Student: Which surface of the target does this nanobody cover?

Tutor: A helix near the start of the chain, the loop after it and the adjoining strand surface, in UPF0102 protein SA87_09170 from the Terrabacteria group. All structures and binding outcomes here are computed predictions, with no assay behind them.

Student: The target sequence is: MGEALALEHLVARGFRPIDRNVRTRYGEIDLIGEMDGCLVFVEVRTRRGTAFGTGRESVTGRKQARLRRLAAAYLARSGRGEVPVRFDVVEVTFAGGAAAIVHLAGAF

The starting nanobody, numbered sequentially along its chain, is: QVQLQESGGGLVQAGGSLRLSCVASGRIFDTDLMVWFRQAPGKERKFVAAIVRSKTNYAESVKGRFTISRDNAKNTVHLQMNSLKPEDTAVYYCHSWRVSTKDQYWGKGTQVTVSS

Co-folded model of the target and the binder:
Amino acid sequence: MGEALALEHLVARGFRPIDRNVRTRYGEIDLIGEMDGCLVFVEVRTRRGTAFGTGRESVTGRKQARLRRLAAAYLARSGRGEVPVRFDVVEVTFAGGAAAIVHLAGAF
Amino acid sequence: QVQLQESGGGLVQAGGSLRLSCVASGRIFDTDLMVWFRQAPGKERKFVAAIVRSKTNYAESVKGRFTISRDNAKNTVHLQMNSLKPEDTAVYYCHSWRVSTKDQYWGKGTQVTVSS
Repeated sequence: MGEALALEHLVARGFRPIDRNVRTRYGEIDLIGEMDGCLVFVEVRTRRGTAFGTGRESVTGRKQARLRRLAAAYLARSGRGEVPVRFDVVEVTFAGGAAAIVHLAGAF
Repeated sequence: QVQLQESGGGLVQAGGSLRLSCVASGRIFDTDLMVWFRQAPGKERKFVAAIVRSKTNYAESVKGRFTISRDNAKNTVHLQMNSLKPEDTAVYYCHSWRVSTKDQYWGKGTQVTVSS
């Protein structure tokens, strides 16, 4: 499953899990943890097929704004002070029985 | 629904070793994220070590001294703690993220006390 591969990738790079599948009035975020001195909000994307996008397709401005509001709500709810925040995307692509991972740190 | 139970804590002299175990009431899969946290009196809970599939990560303060491992046949995760120091004194908690169900589970904790 793509989520397990994403977590394996993140843990190998120093990801320290805090929370997952957090819902707010602005939507849901897949993973929250600490990494590189930041509080990191991670969206995991899973794709299948032989025709790949670059895996670096930008998150739309509307979605970026929604995710930023989600992070602000999470920080307010969790009681965390002013900490550096980062938004990452991890894309897991399955093709021909192989898996490829693209980790876009600070994707927006 | 998975329940986690820690054991193996106790009192040990500085320089000694302990092996903690975390037994799950259900099957543990390679895809499960298994984490050890610790909490000293009056302090926040802190990350110690994590394992998922074949990859591990350790807090800097325990690297080279602690080893996390998993035995899926016994539904158990271990934390081997060597060269223990008084600052390692804490309640140690086992924590799991079940990827397939997206659930999180916490154990009740086991006390580790390292005397000087």

Each round is compared with the reference, the best design so far. First, does binding get worse or better with binder Trp97 to Tyr, in CDR3?

Tutor: Far worse, most likely. Trp97 lies against the target's Leu7, Pro17, Asp19, Arg20 and Leu31, while the variant has no reliable placement. Tyrosine's smaller ring probably cannot cover that patch.

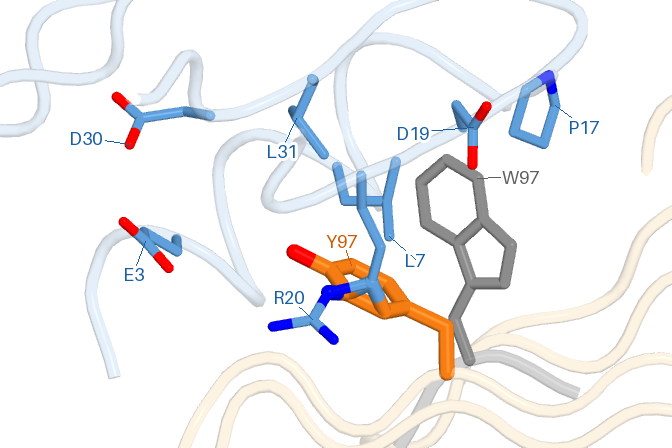
Trp97 to Tyr near target Leu7, Pro17 and Arg20, with the old side chain gray, the new one orange and target residues blue. Throughout, dashed lines are the polar contacts of just the one model drawn; the text follows the consensus of the predictions, so the two can differ.

Student: How would you classify Ala59 to Leu, in CDR2?

Tutor: Neutral, by prediction. Either side chain only grazes the target's Arg16, so the added bulk seems to find little to do.

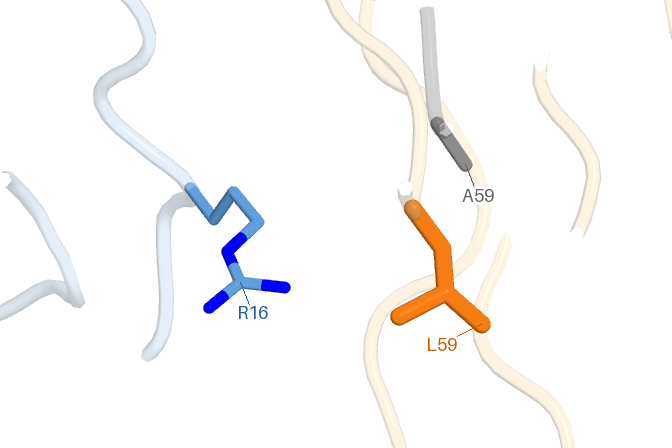
Ala59 to Leu beside target Arg16.

Student: Is Lys102 to Gln, in CDR3, deleterious?

Tutor: Yes, severely so in the prediction. Lys102 forms a salt bridge with target Glu3 and rests against Arg20 and Asn21. Glutamine lacks the charge for that bridge, which may matter, but the variant's position is too uncertain to say.

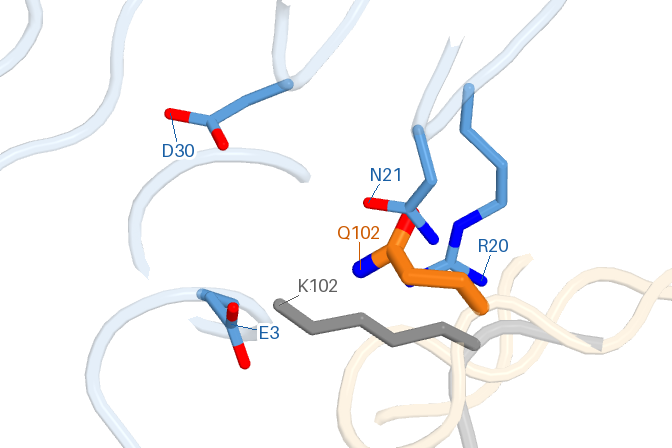
Lys102 to Gln, laid onto the earlier pose, near target Glu3, Arg20 and Asn21.

Student: What does Val35 to Leu, in CDR1, do to affinity?

Tutor: Predicted affinity decreases. Valine just reaches the target's Pro17, and leucine leaves the docking uncertain. That light contact alone does not explain the loss.

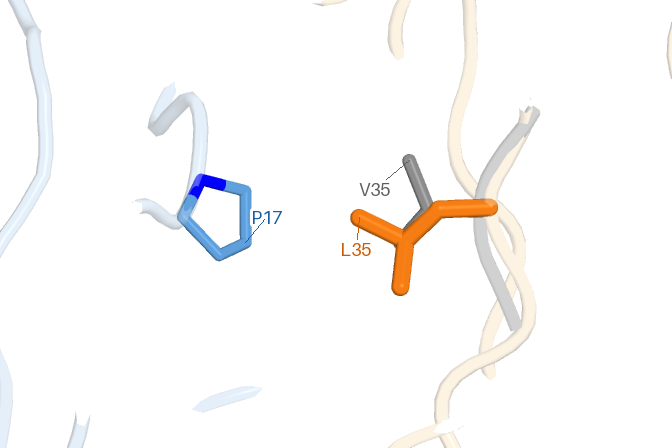
Val35 to Leu beside target Pro17.

Student: Does Leu33 to Tyr, in CDR1, reduce binding?

Tutor: Yes, it is predicted to reduce it sharply. Leucine meets the target's nonpolar Leu7 and Pro17, whereas tyrosine gives no dependable complex. A rigid ring with a hydroxyl may not fit there.

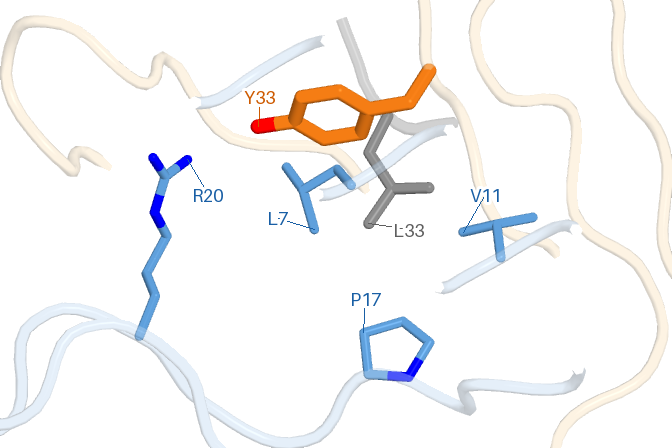
Leu33 to Tyr, laid onto the earlier pose, near target Leu7, Val11 and Pro17.

Student: Is Val52 to Ile, in CDR2, likely to be harmful?

Tutor: No, likely beneficial. Valine touches Glu8 and Val11 on the target helix, and isoleucine keeps both while reaching Leu7. The extra carbon plausibly fills a hydrophobic gap. This becomes the reference.

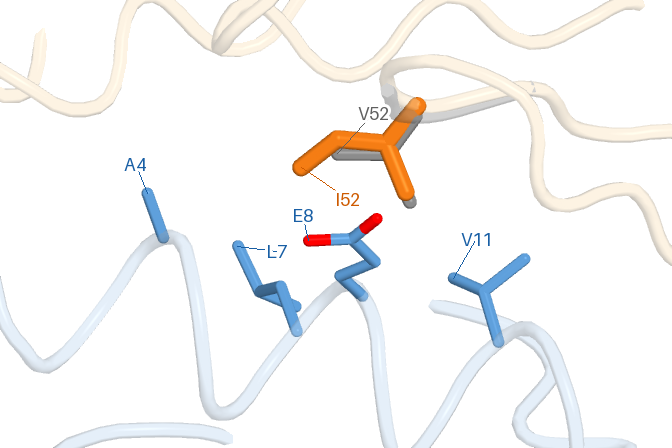
Val52 to Ile among target Ala4, Leu7, Glu8 and Val11.

Student: Is binding worse or better with Lys102 to Pro?

Tutor: Much worse, most likely. In this reference lysine lies along the target's Arg20 and Asn21, without the Glu3 bridge. Proline hardly reaches either and may constrain the loop. A new backbone hydrogen bond from binder Thr101 to Arg20 apparently fails to compensate.

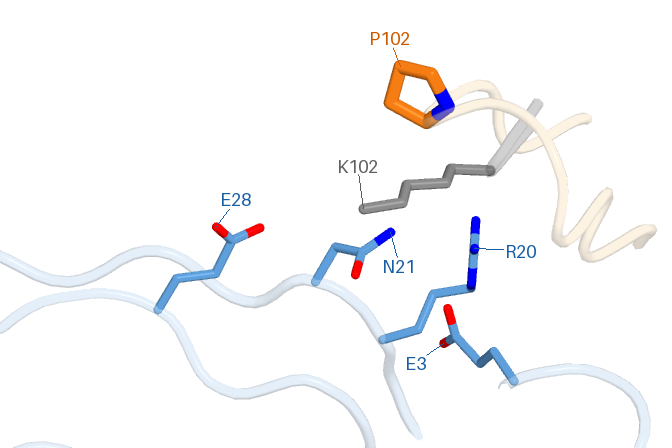
Lys102 to Pro near target Glu3, Arg20 and Asn21.

Student: How would you classify Arg53 to Tyr, in CDR2?

Tutor: Strongly affinity-reducing, as modelled. Arginine leans on the target's Glu8 and forms a salt bridge with it. Tyrosine cannot supply that charge, a possible reason the variant finds no convincing pose.

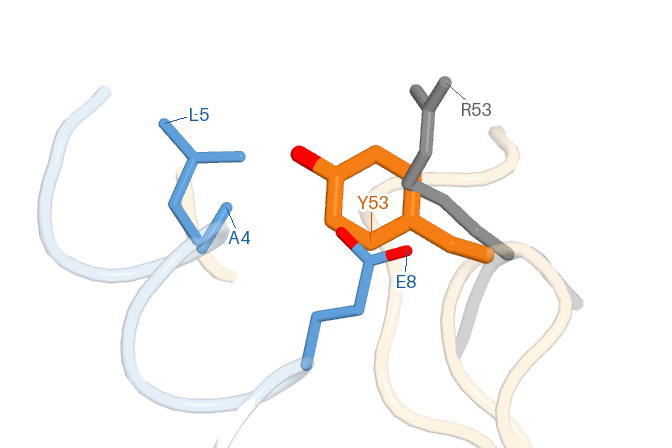
Arg53 to Tyr, laid onto the earlier pose, near target Ala4, Leu5 and Glu8.

Student: Is Leu33 to Phe, together with Asp103 to Asn in CDR3, deleterious?

Tutor: Yes, predicted to be very deleterious. In the reference, Leu33 contacts target Pro17 and Asp103 skims Arg20; the variant cannot be placed reliably. The earlier tyrosine result makes the ring a suspect, but this round cannot separate the edits.

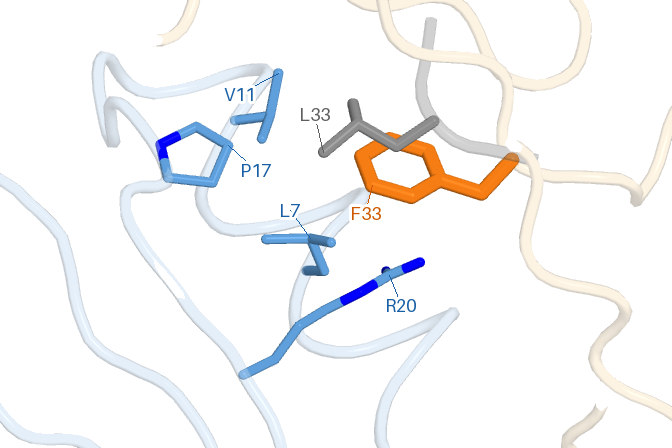
Leu33 to Phe near target Leu7, Val11 and Pro17.

Student: What is the effect of Lys102 to Asn with Gln104 to Ile, both in CDR3?

Tutor: Computed affinity decreases. Asn102 hydrogen-bonds to target Asn21 but gives up lysine's contact with Arg20. Ile104 touches Arg20 as glutamine does, though its side chain cannot hydrogen-bond. Either edit could be responsible.

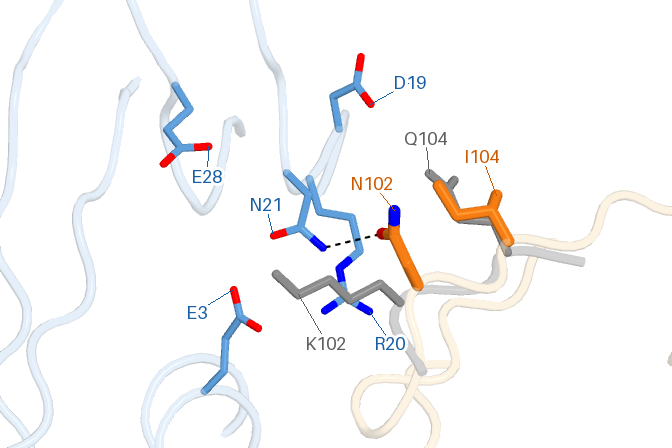
Lys102 to Asn and Gln104 to Ile near target Asp19, Arg20 and Asn21.

Student: Does Asp103 to Gly reduce binding?

Tutor: No, it is expected to increase it. Aspartate only brushes the target's Arg20, while glycine makes a backbone hydrogen bond to it. Glycine's flexibility may let the loop settle closer. The reference now carries Ile52 and Gly103.

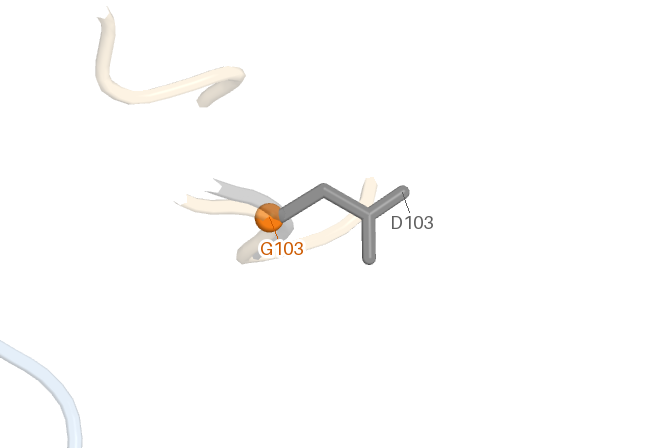
Asp103 to Gly, with no target residue close enough to be drawn.

Student: Is Asn57 to Tyr, in CDR2, likely to be harmful?

Tutor: Yes, likely very harmful. Asparagine touches the target's Val11 and Gly14 and hydrogen-bonds to the backbone of Gly14 and Phe15. The variant has no trustworthy pose, perhaps because a large ring cannot replace a small amide at that turn.

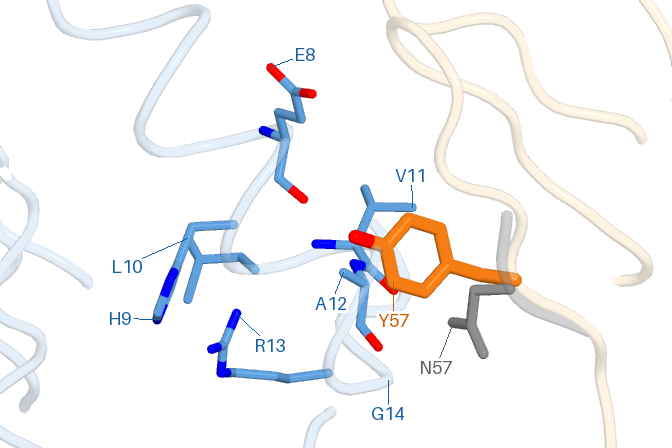
Asn57 to Tyr, laid onto the earlier pose, near target Val11, Ala12 and Gly14.

Student: Does binding get worse or better with Trp97 to Tyr plus Lys102 to Arg?

Tutor: Far worse, most likely. Tyr97 hydrogen-bonds to target Glu3 and Asn21 and still touches Leu7 and Arg20, but loses Phe15, Pro17, Ile18, Asp19 and Leu31. Lys102 bridges to Glu3 in this reference; arginine keeps that and adds Glu28. Other contacts shift too, with binder Arg98 and Gln104 losing hydrogen bonds to the strand. Tyr97 fares badly alone, so it is the likelier cause.

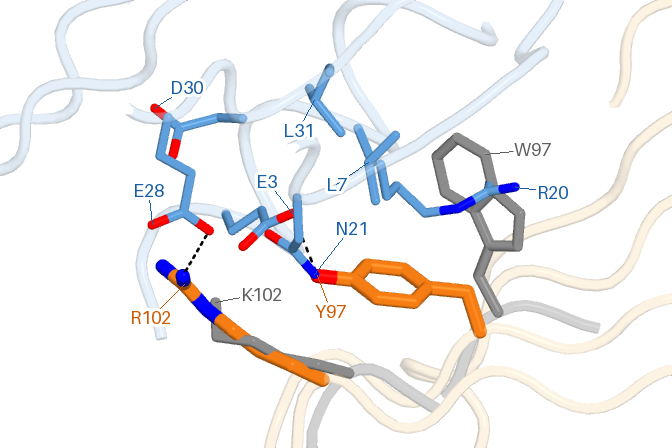
Trp97 to Tyr and Lys102 to Arg near target Glu3, Leu7, Arg20, Asn21 and Glu28.

Student: How would you classify Leu33 to Val?

Tutor: Affinity-reducing, by prediction. The shorter side chain touches target Leu7 but loses Pro17. With rings also faring poorly, leucine's size and shape seem to suit this spot.

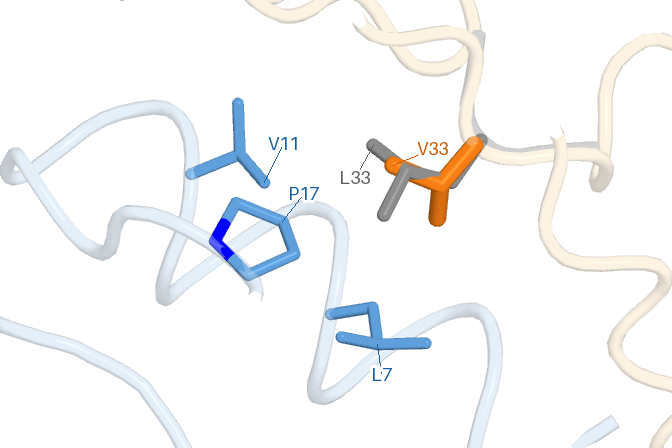
Leu33 to Val near target Leu7, Val11 and Pro17.

Student: Is Val99 to Phe, in CDR3, deleterious?

Tutor: Yes, it is modelled as deleterious. Phenylalanine keeps valine's contacts with target Glu3 and Ala4 and also lies against Leu7 and Arg20, but the backbone hydrogen bond to Arg20 disappears. Binder Leu33 gains Leu7, while Val35 loses Pro17 and Lys102 loses Asn21. The ring may push the loop out of position.

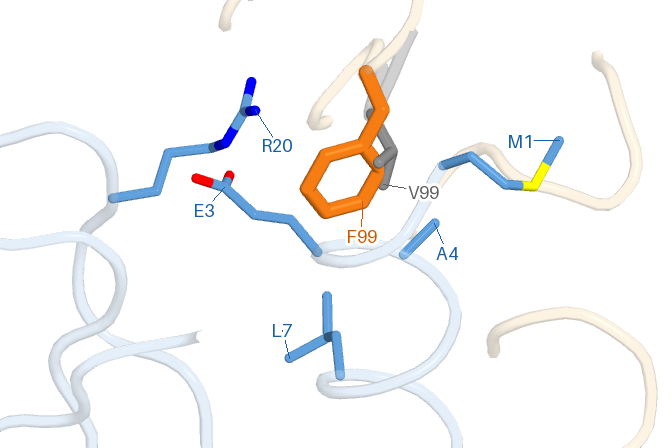
Val99 to Phe near target Glu3, Ala4, Leu7 and Arg20.

Student: What does Arg53 to Tyr do to affinity on the present reference?

Tutor: Predicted affinity falls steeply again. Arginine pairs with target Glu8 here too, and tyrosine leaves the pose unresolved. Having Gly103 does not rescue it.

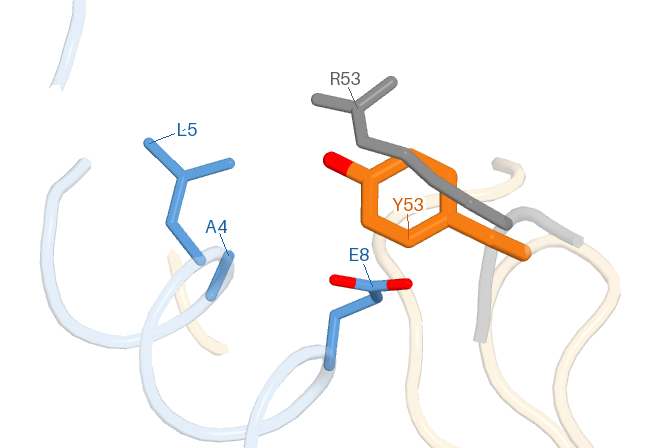
Arg53 to Tyr near target Ala4, Leu5 and Glu8.

Student: Does Thr31 to Phe in CDR1, with Gly103 to Ala, reduce binding?

Tutor: No, predicted binding holds. Phe31 adds target Leu5 to threonine's contact with Ala4, while Ala103 loses the backbone hydrogen bond to Arg20. A gain and a loss may cancel, or both may be minor. The reference stays.

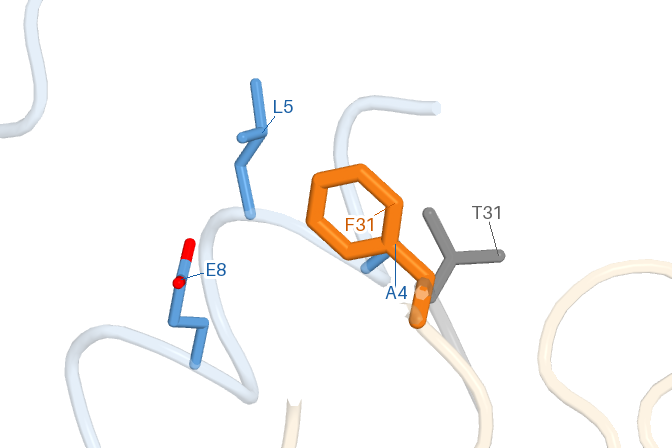
Thr31 to Phe near target Ala4, Leu5 and Glu8.

Student: Is Lys55 to Ala in CDR2, with Arg98 to Lys in CDR3, likely to be harmful?

Tutor: No, likely beneficial. Ala55 keeps the target's Glu8 and Ala12 and adds Val11, while Lys98 preserves the backbone hydrogen bond to Arg20. Binder Ser54 gains hydrogen bonds to Glu8 and Arg53 reaches Leu5, though Lys102 no longer rests against Asn21. A smaller residue at 55 may let CDR2 approach the helix, but neither edit is tested alone. Both enter the reference.

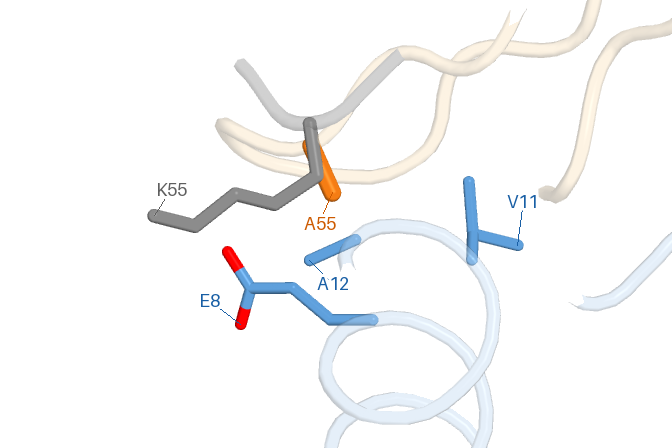
Lys55 to Ala near target Glu8, Val11 and Ala12.

Student: Which design is best overall?

Tutor: That one, carrying Ile52, Ala55, Lys98 and Gly103. It is predicted to bind far better than the start, with a confidently modelled interface.

Its sequence is: QVQLQESGGGLVQAGGSLRLSCVASGRIFDTDLMVWFRQAPGKERKFVAAIIRSATNYAESVKGRFTISRDNAKNTVHLQMNSLKPEDTAVYYCHSWKVSTKGQYWGKGTQVTVSS

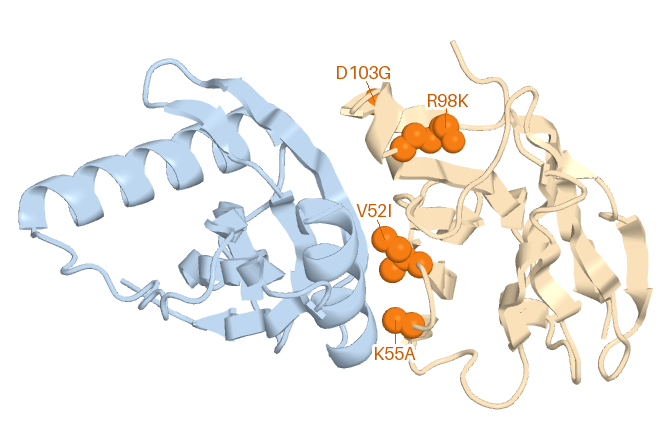
The final complex, with the target pale blue, the binder pale orange and side chains that differ from the start as orange spheres.

Student: So what does this target want from a binder?

Tutor: Along the target helix, the predictions favor a closely fitting CDR2: isoleucine at 52 against Leu7 and Val11, arginine at 53 paired with Glu8, and serine at 54 hydrogen-bonding to that same glutamate. Alanine at 55 suits, though its evidence is shared with Lys98. Asparagine at 57 holds the backbone of the following target loop.

Along the strand, they favor tryptophan at 97 over the broad patch around target Pro17, flanked by binder Leu33 and Val35. The binder's backbone at 98 and at a flexible Gly103 hydrogen-bonds to Arg20, and Gln104 to Asp19. Lysine remains the choice at 102, although its salt bridge comes and goes and so cannot be the whole reason.

They disfavor aromatic rings at 33, 53, 57 and 99, a smaller residue at 33 or 97, leucine at 35, and glutamine or proline at 102. Position 59, and perhaps 31, tolerates more bulk, but touching more of the target does not by itself improve predicted binding.